Q: A phenylalanine near the end of the target chain offers an aromatic ring at the edge of a largely helical site. What meets it in this target, an ArsR/SmtB family metalloregulatory transcription factor from Pseudomonadota? We start with an 82-residue minibinder.

Target: MTDSEALLKDLKIREAATCLKTLAHESRLRVMCALVDGEKNVQELMKVTGASQSNLSQHLAKMRDKGLLEFRREANQIFYSIADRKLLEILTALRTIFCN

Starting binder: SNKELKEEIELIPIALATILIIMAKANGIDNIKELPPEAQAIILQGMSIYKNASPERKKQIAEELEISEEELDAMFDAVENQ

A: That is target Phe98, met by binder Leu20, Met23, Asn27 and Leu35. The binder's first helix also runs along target Ile13, Ala17, Leu20 and Ala24. All structures and binding effects here are model predictions, and experiments might show otherwise.

Q: Binder Met23 packs against target Leu94 and Phe98, and Leu35 against Phe98. What does M23L/L35F do to the strength of the complex?

A: It is predicted to weaken it. Leu23 keeps both contacts and adds target Leu29, but Phe35 finds no steady partner. Losing that contact with Phe98 may be the cost.

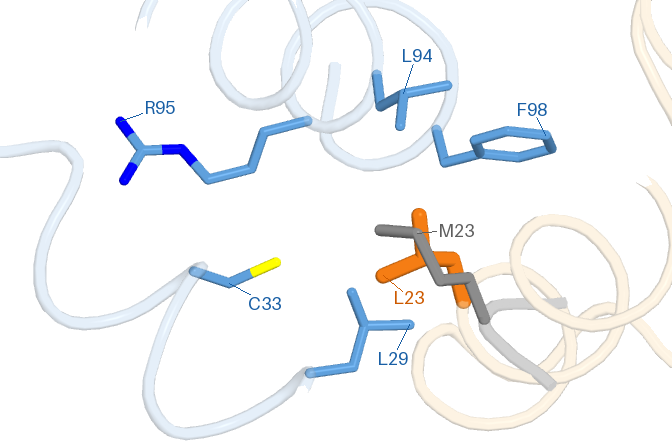
M23L near target Leu29, Leu94 and Phe98, with the old side chain gray, the new one orange and target residues blue. The close-ups each come from a single predicted structure, whose polar contacts are dashed; a bond that most other predictions lack is treated as absent in the text.

Q: Binder Thr18 rests on target Ala24, while Tyr50 has no steady target contact. Does T18I/Y50W reduce binding?

A: No, it increases predicted binding, and both substitutions carry forward. Ile18 stays on Ala24, Trp50 makes no steady contact, and binder Ile67 gains packing on target His25. Isoleucine plausibly suits alanine's methyl group better than polar threonine does, though Trp50 could contribute indirectly.

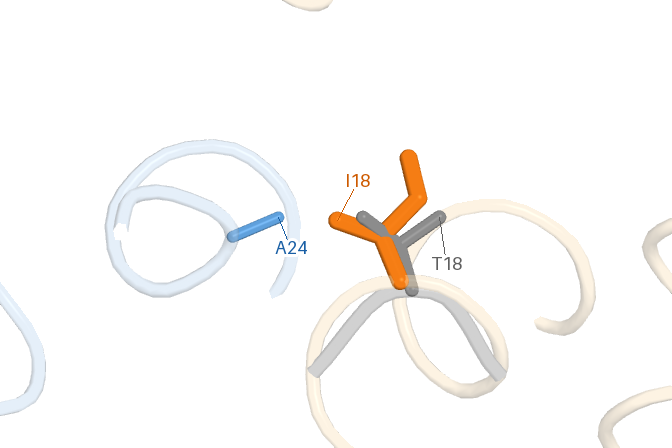
T18I beside target Ala24.

Q: Binder Glu8 grazes target Arg14, Ala17 and Lys21, and Leu16 packs on target Leu20. Is binding diminished in the E8K/L16Q variant?

A: Yes, predicted binding is greatly diminished. Lys8 brings positive charge close to target Lys21, and Gln16 sets a polar amide against Leu20. Either could outweigh a new contact between binder Met23 and target Cys33.

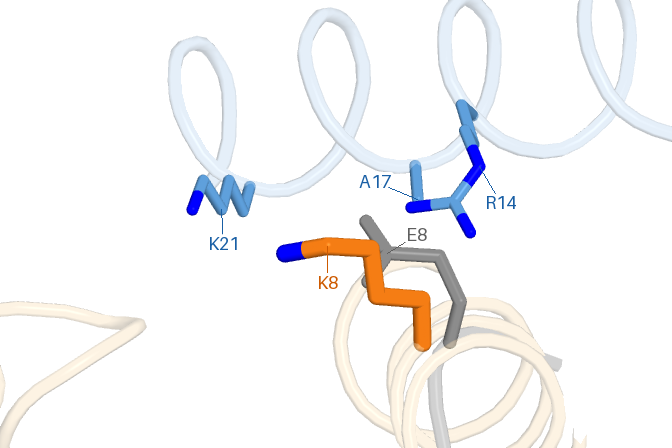
E8K with target Arg14, Ala17 and Lys21.

Q: Binder Leu11 brushes target Lys21, and Ile12 sits against target Ala17 and Leu20. What is the expected affinity change for L11K/I12L?

A: A large predicted decrease. The variant cannot be placed reliably on the target, so its contacts are unknown. Repulsion from Lys21 and a poorer fit at position 12 are both possible.

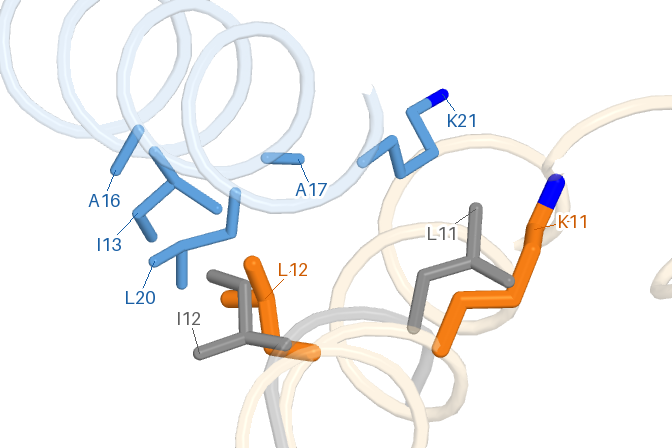
L11K/I12L with target Ala17, Leu20 and Lys21.

Q: Binder Leu11 only skims target Lys21, while Ile67 packs on target His25. Could you help me understand how L11F/I67V affects recognition of the target?

A: Recognition is predicted to suffer. Phe11 packs on Lys21, but the shorter Val67 only grazes target Ala24 and His25, and binder Leu65 loses its backbone hydrogen bond to His25. A looser hold around that histidine may be responsible.

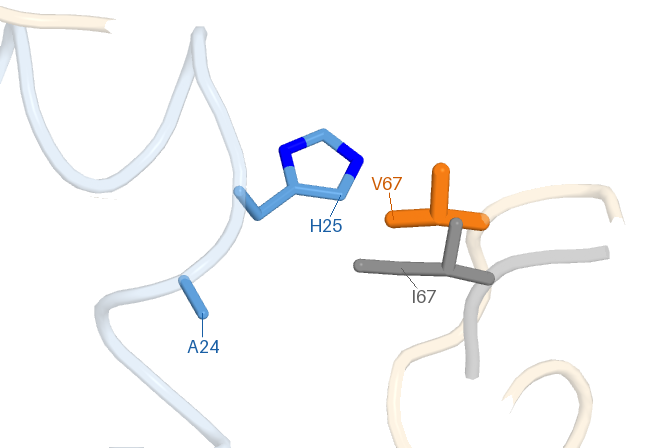
I67V near target Ala24 and His25.

Q: Binder Ala15 lies against target Leu20, and Glu64 forms a salt bridge with target Lys21. What does A15K/E64S do to the complex?

A: It weakens it sharply in the prediction, leaving no trustworthy binding arrangement. Lysine probably crowds a nonpolar spot sized for alanine, while serine removes a charge that complements Lys21.

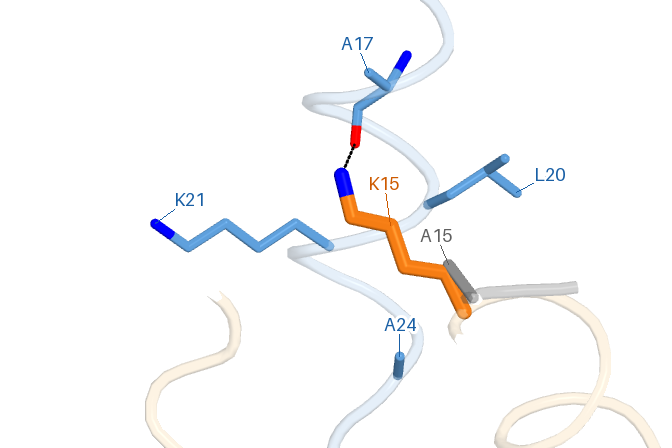
A15K with target Ala17, Leu20, Lys21 and Ala24.

Q: Binder Ile12 contacts target Ala17 and Leu20, and Glu66 makes salt bridges with target Arg28 and Lys62. Does I12M/E66G reduce binding?

A: Yes, it greatly reduces modelled binding. Met12 keeps its contacts and adds target Ala16, but binder Leu16 comes off target Leu20. Gly66 merely brushes target His25, and the loss of its salt bridges is a likely contributor.

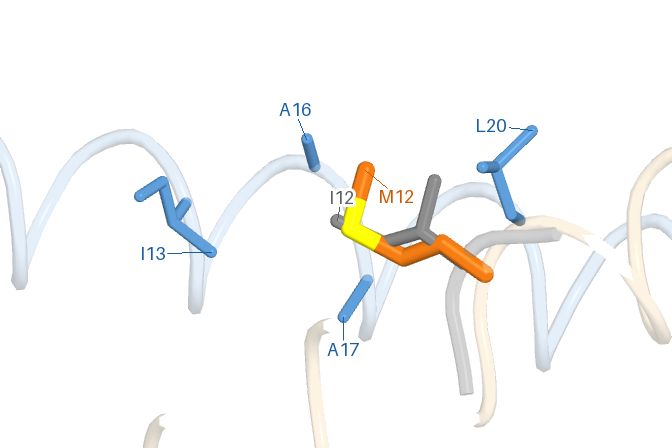
I12M among target Ala16, Ala17 and Leu20.

Q: Binder Asn27 leans on target Phe98, and Ile67 on target His25. Is binding diminished with N27S/I67D?

A: Yes, it is predicted to be diminished. Both smaller side chains make only glancing contact with those rings, which may explain it. Other contacts shift too: binder Ile19 trades target Leu29 for Leu94, and binder Leu65's backbone hydrogen bond moves from target His25 to Arg28.

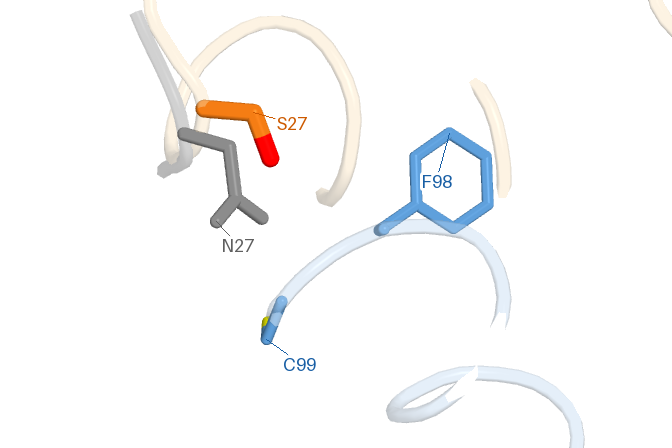
N27S near target Phe98 and Cys99.

Q: Binder Glu8 lightly touches target Arg14, Ala17 and Lys21. Binder Leu65 packs on Lys21, and its backbone hydrogen-bonds to target His25. What affinity change is expected for E8L/L65F?

A: A predicted increase, so this becomes the best design so far. Leu8 packs on Arg14, and Phe65 spans Lys21 and target Ala24. Arginine and lysine have hydrocarbon stems beneath their charged tips, and covering these may help, although the two substitutions cannot be credited separately.

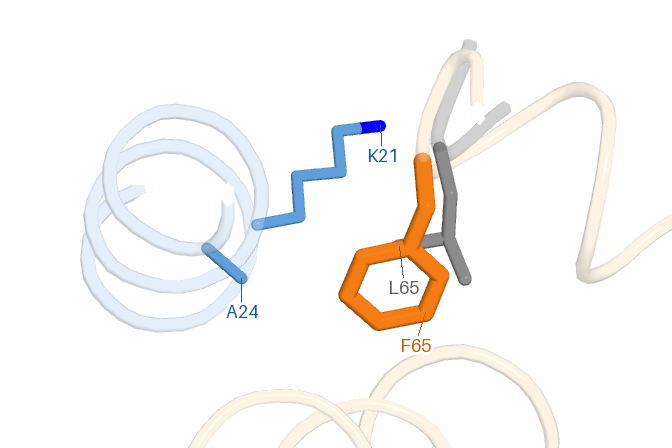
L65F beside target Lys21 and Ala24.

Q: Binder Ile19 nestles among target Leu23, Ala24 and Leu29, and binder Ile29 touches target Phe98. How does I19K/I29L affect recognition?

A: Predicted recognition suffers badly, and no dependable placement emerges. Burying a charge among those nonpolar side chains would be costly, so Lys19 is the likelier cause.

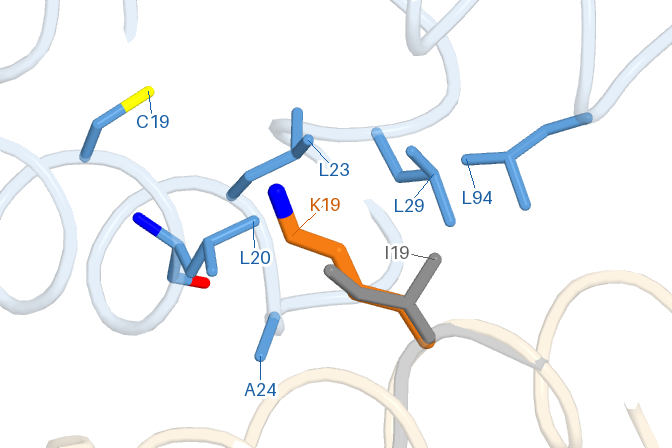
I19K, with the variant laid onto the earlier design's pose, among target Leu20, Leu23, Ala24 and Leu29.

Q: Binder Leu35 packs on target Phe98, and Glu66 pairs with target Arg28 and Lys62. What does L35F/E66I do to the strength of the complex?

A: It is predicted to weaken it greatly. Phe35 again lacks a steady partner, binder Asn27 leaves Phe98, and uncharged Ile66 only skims target His25, Arg28 and Lys62. The binder seems to lose its grip in two separate places.

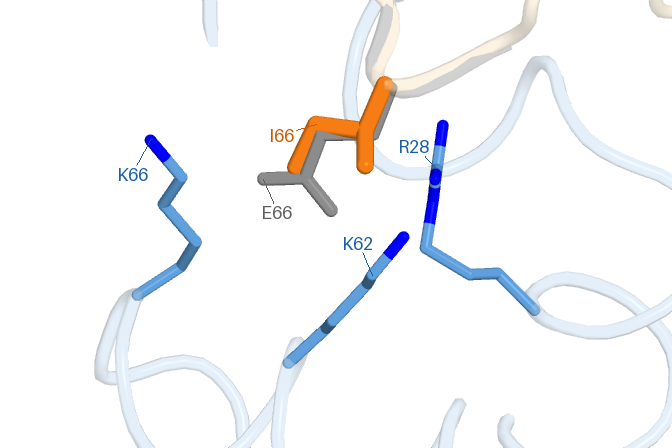
E66I near target Arg28, Lys62 and Lys66, with the old binder laid onto the new pose.

Q: In the best design so far, binder Leu11 has no steady target contact and Ile67 just brushes target Ala24. Does L11E/I67K reduce binding?

A: No, computed binding increases, and both substitutions are kept. Glu11 packs on target Lys21 and forms a salt bridge with it, while Lys67 hydrogen-bonds to Ala24's backbone and lies against target His25. Binder Ala15 also gains Lys21, though Ile12 loses target Leu20. Turning two underused positions into polar contacts probably explains the gain.

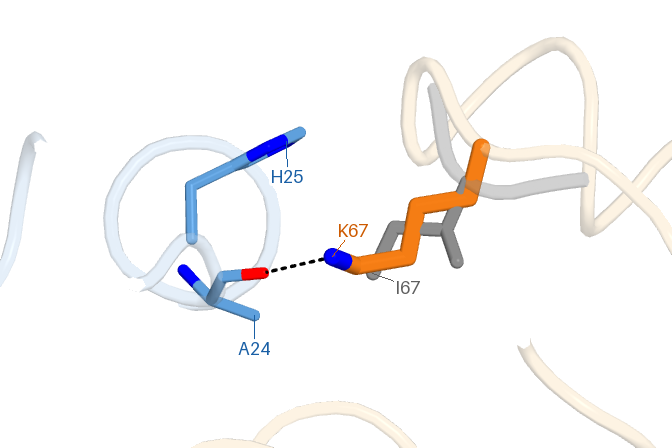
I67K with target Ala24 and His25.

Q: Binder Pro37 and Glu38, in the second helix, make no steady contact with the target. Is binding diminished in P37E/E38S?

A: No, predicted binding is about the same, and the pair is not adopted. Neither new residue engages the target, which fits the result. Elsewhere, binder Ile12 regains target Leu20 and binder Ala24 loses target Phe98.

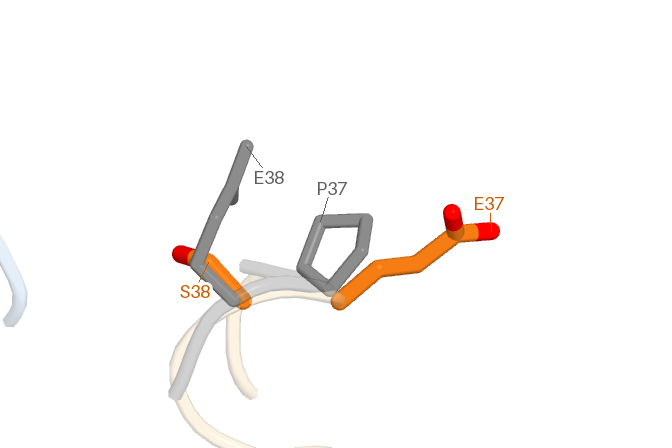
P37E/E38S, with no target residue close enough to be drawn.

Q: Binder Glu4 forms a salt bridge with target Arg14, and Asn27 rests on target Phe98. What is the expected affinity change for E4Q/N27L?

A: A predicted decrease. Gln4 packs on and hydrogen-bonds to Arg14, but without the charge pairing. Leu27 still meets Phe98, yet binder Ala24 loses that ring and binder Pro36 loses target Ile97. Either the missing charge or the disturbed packing could account for it.

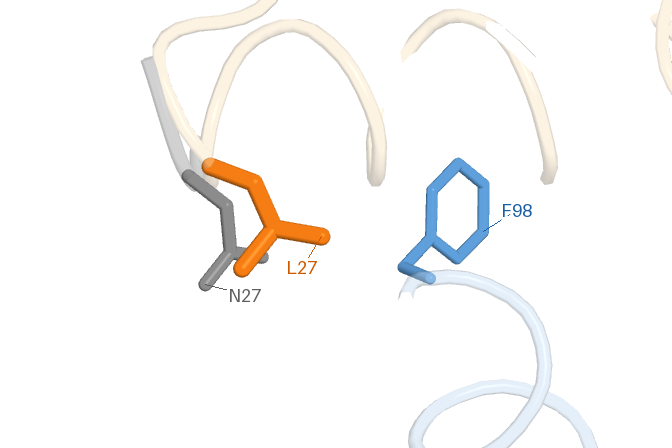
N27L beside target Phe98.

Q: Binder Glu11 packs on and salt-bridges to target Lys21, and Ile18 covers target Ala24. I wonder how E11Y/I18Y affects recognition.

A: Modelled recognition suffers. The tyrosines keep the same partners, but the salt bridge goes. Binder Ala15, Ile19 and Ile22 also lose target Lys21, Leu20 and His25, respectively, suggesting that the bulky rings unseat the helix.

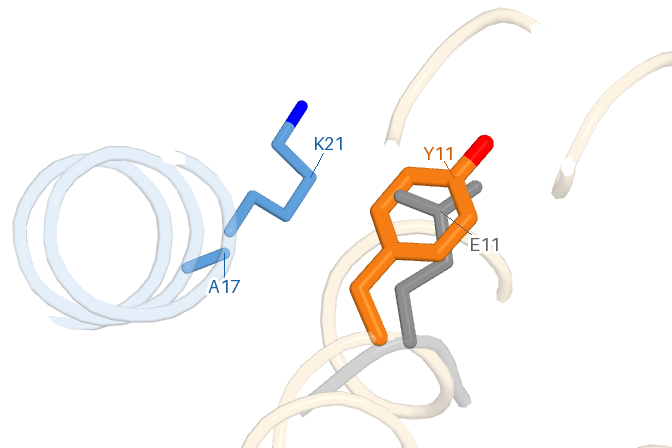
E11Y near target Ala17 and Lys21.

Q: Binder Ile19 contacts target Leu20, Leu23, Ala24 and Leu29, and Leu35 contacts target Phe98. What does I19L/L35N do to the complex?

A: It weakens it considerably, according to the prediction. Leu19 loses Leu20, Asn35 hardly reaches Phe98, and binder Phe65 leaves target Ala24. New contacts from binder Met23 to target Leu29 and binder Pro36 to Phe98 apparently cannot compensate. Shape may matter at position 19, and nonpolar character at 35.

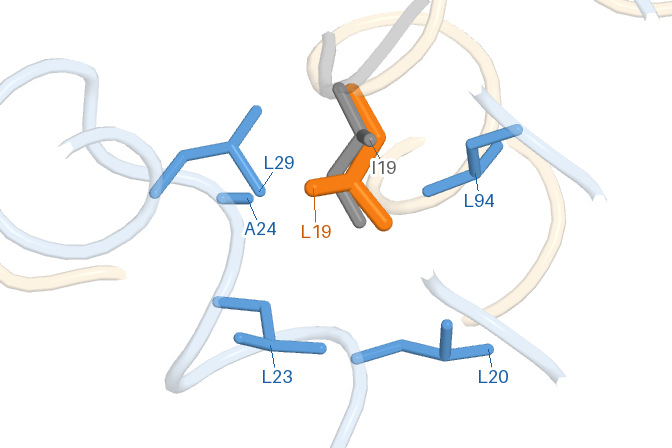
I19L among target Leu20, Leu23, Ala24 and Leu29.

Q: Binder Ile12 packs on target Ala17, and Glu66 bridges target Arg28 and Lys62. Does I12V/E66D reduce binding?

A: Yes, it reduces predicted binding. Val12 still touches Ala17, but Asp66 pairs only with Arg28. Aspartate is one carbon shorter than glutamate, probably too short to serve both partners.

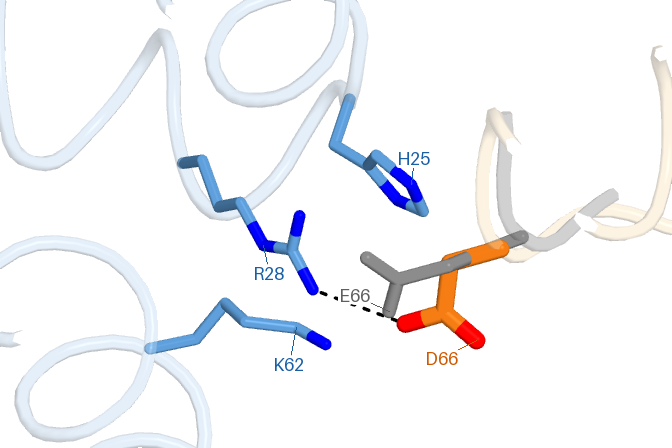
E66D with target His25, Arg28 and Lys62.

Q: Binder Asn27 and Leu35 both lie against target Phe98. Is binding diminished in N27Q/L35R?

A: Yes, computed binding is diminished. Gln27 stays on the ring, but Arg35 has no steady contact and binder Pro36 loses target Ile97. A long, charged side chain seems a poor substitute for leucine at this nonpolar patch.

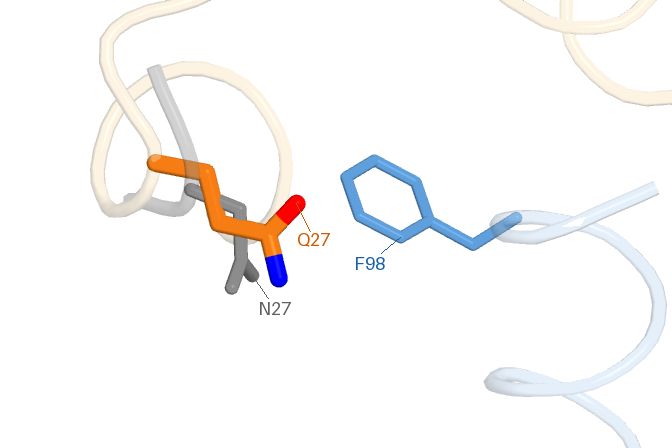
N27Q beside target Phe98.

Q: Which design is best overall?

A: The one carrying E8L/L11E/T18I/Y50W/L65F/I67K. It is predicted to bind far better than the start, and its interface is modelled with confidence.

Final binder: SNKELKELIEEIPIALAIILIIMAKANGIDNIKELPPEAQAIILQGMSIWKNASPERKKQIAEEFEKSEEELDAMFDAVENQ

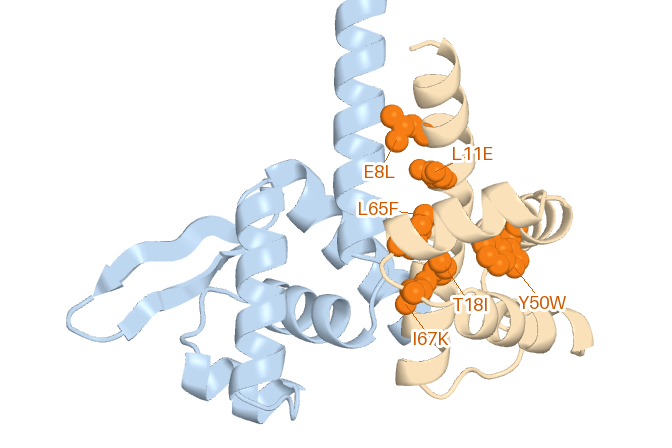
The final complex, with the target pale blue, the binder pale orange and side chains that differ from the start as orange spheres.

Q: What does this target want from a binder?

A: The predictions favor a closely fitted nonpolar helix face. Binder Leu8, Ile12, Ala15, Leu16, Ile18 and Ile19 cover the target from Arg14 to Leu29, with a small side chain at 15 and isoleucines at 12, 18 and 19. Binder Met23, Asn27 and Leu35 gather around target Phe98, and every variant replacing Leu35 fares worse.

Around that core, they favor acids facing the target's basic residues: binder Glu4 for Arg14, Glu11 and Glu64 for Lys21, and Glu66, with its full reach, for Arg28 and Lys62. Binder Phe65 adds aromatic packing on target Lys21 and Ala24, and Lys67 reaches Ala24's backbone and His25.

They argue against lysine at binder positions 8, 11, 15 or 19, aromatic rings at 11, 18 or 35, and shortening or neutralizing Glu66. Since the substitutions all come in pairs, these preferences remain inferences about the individual positions.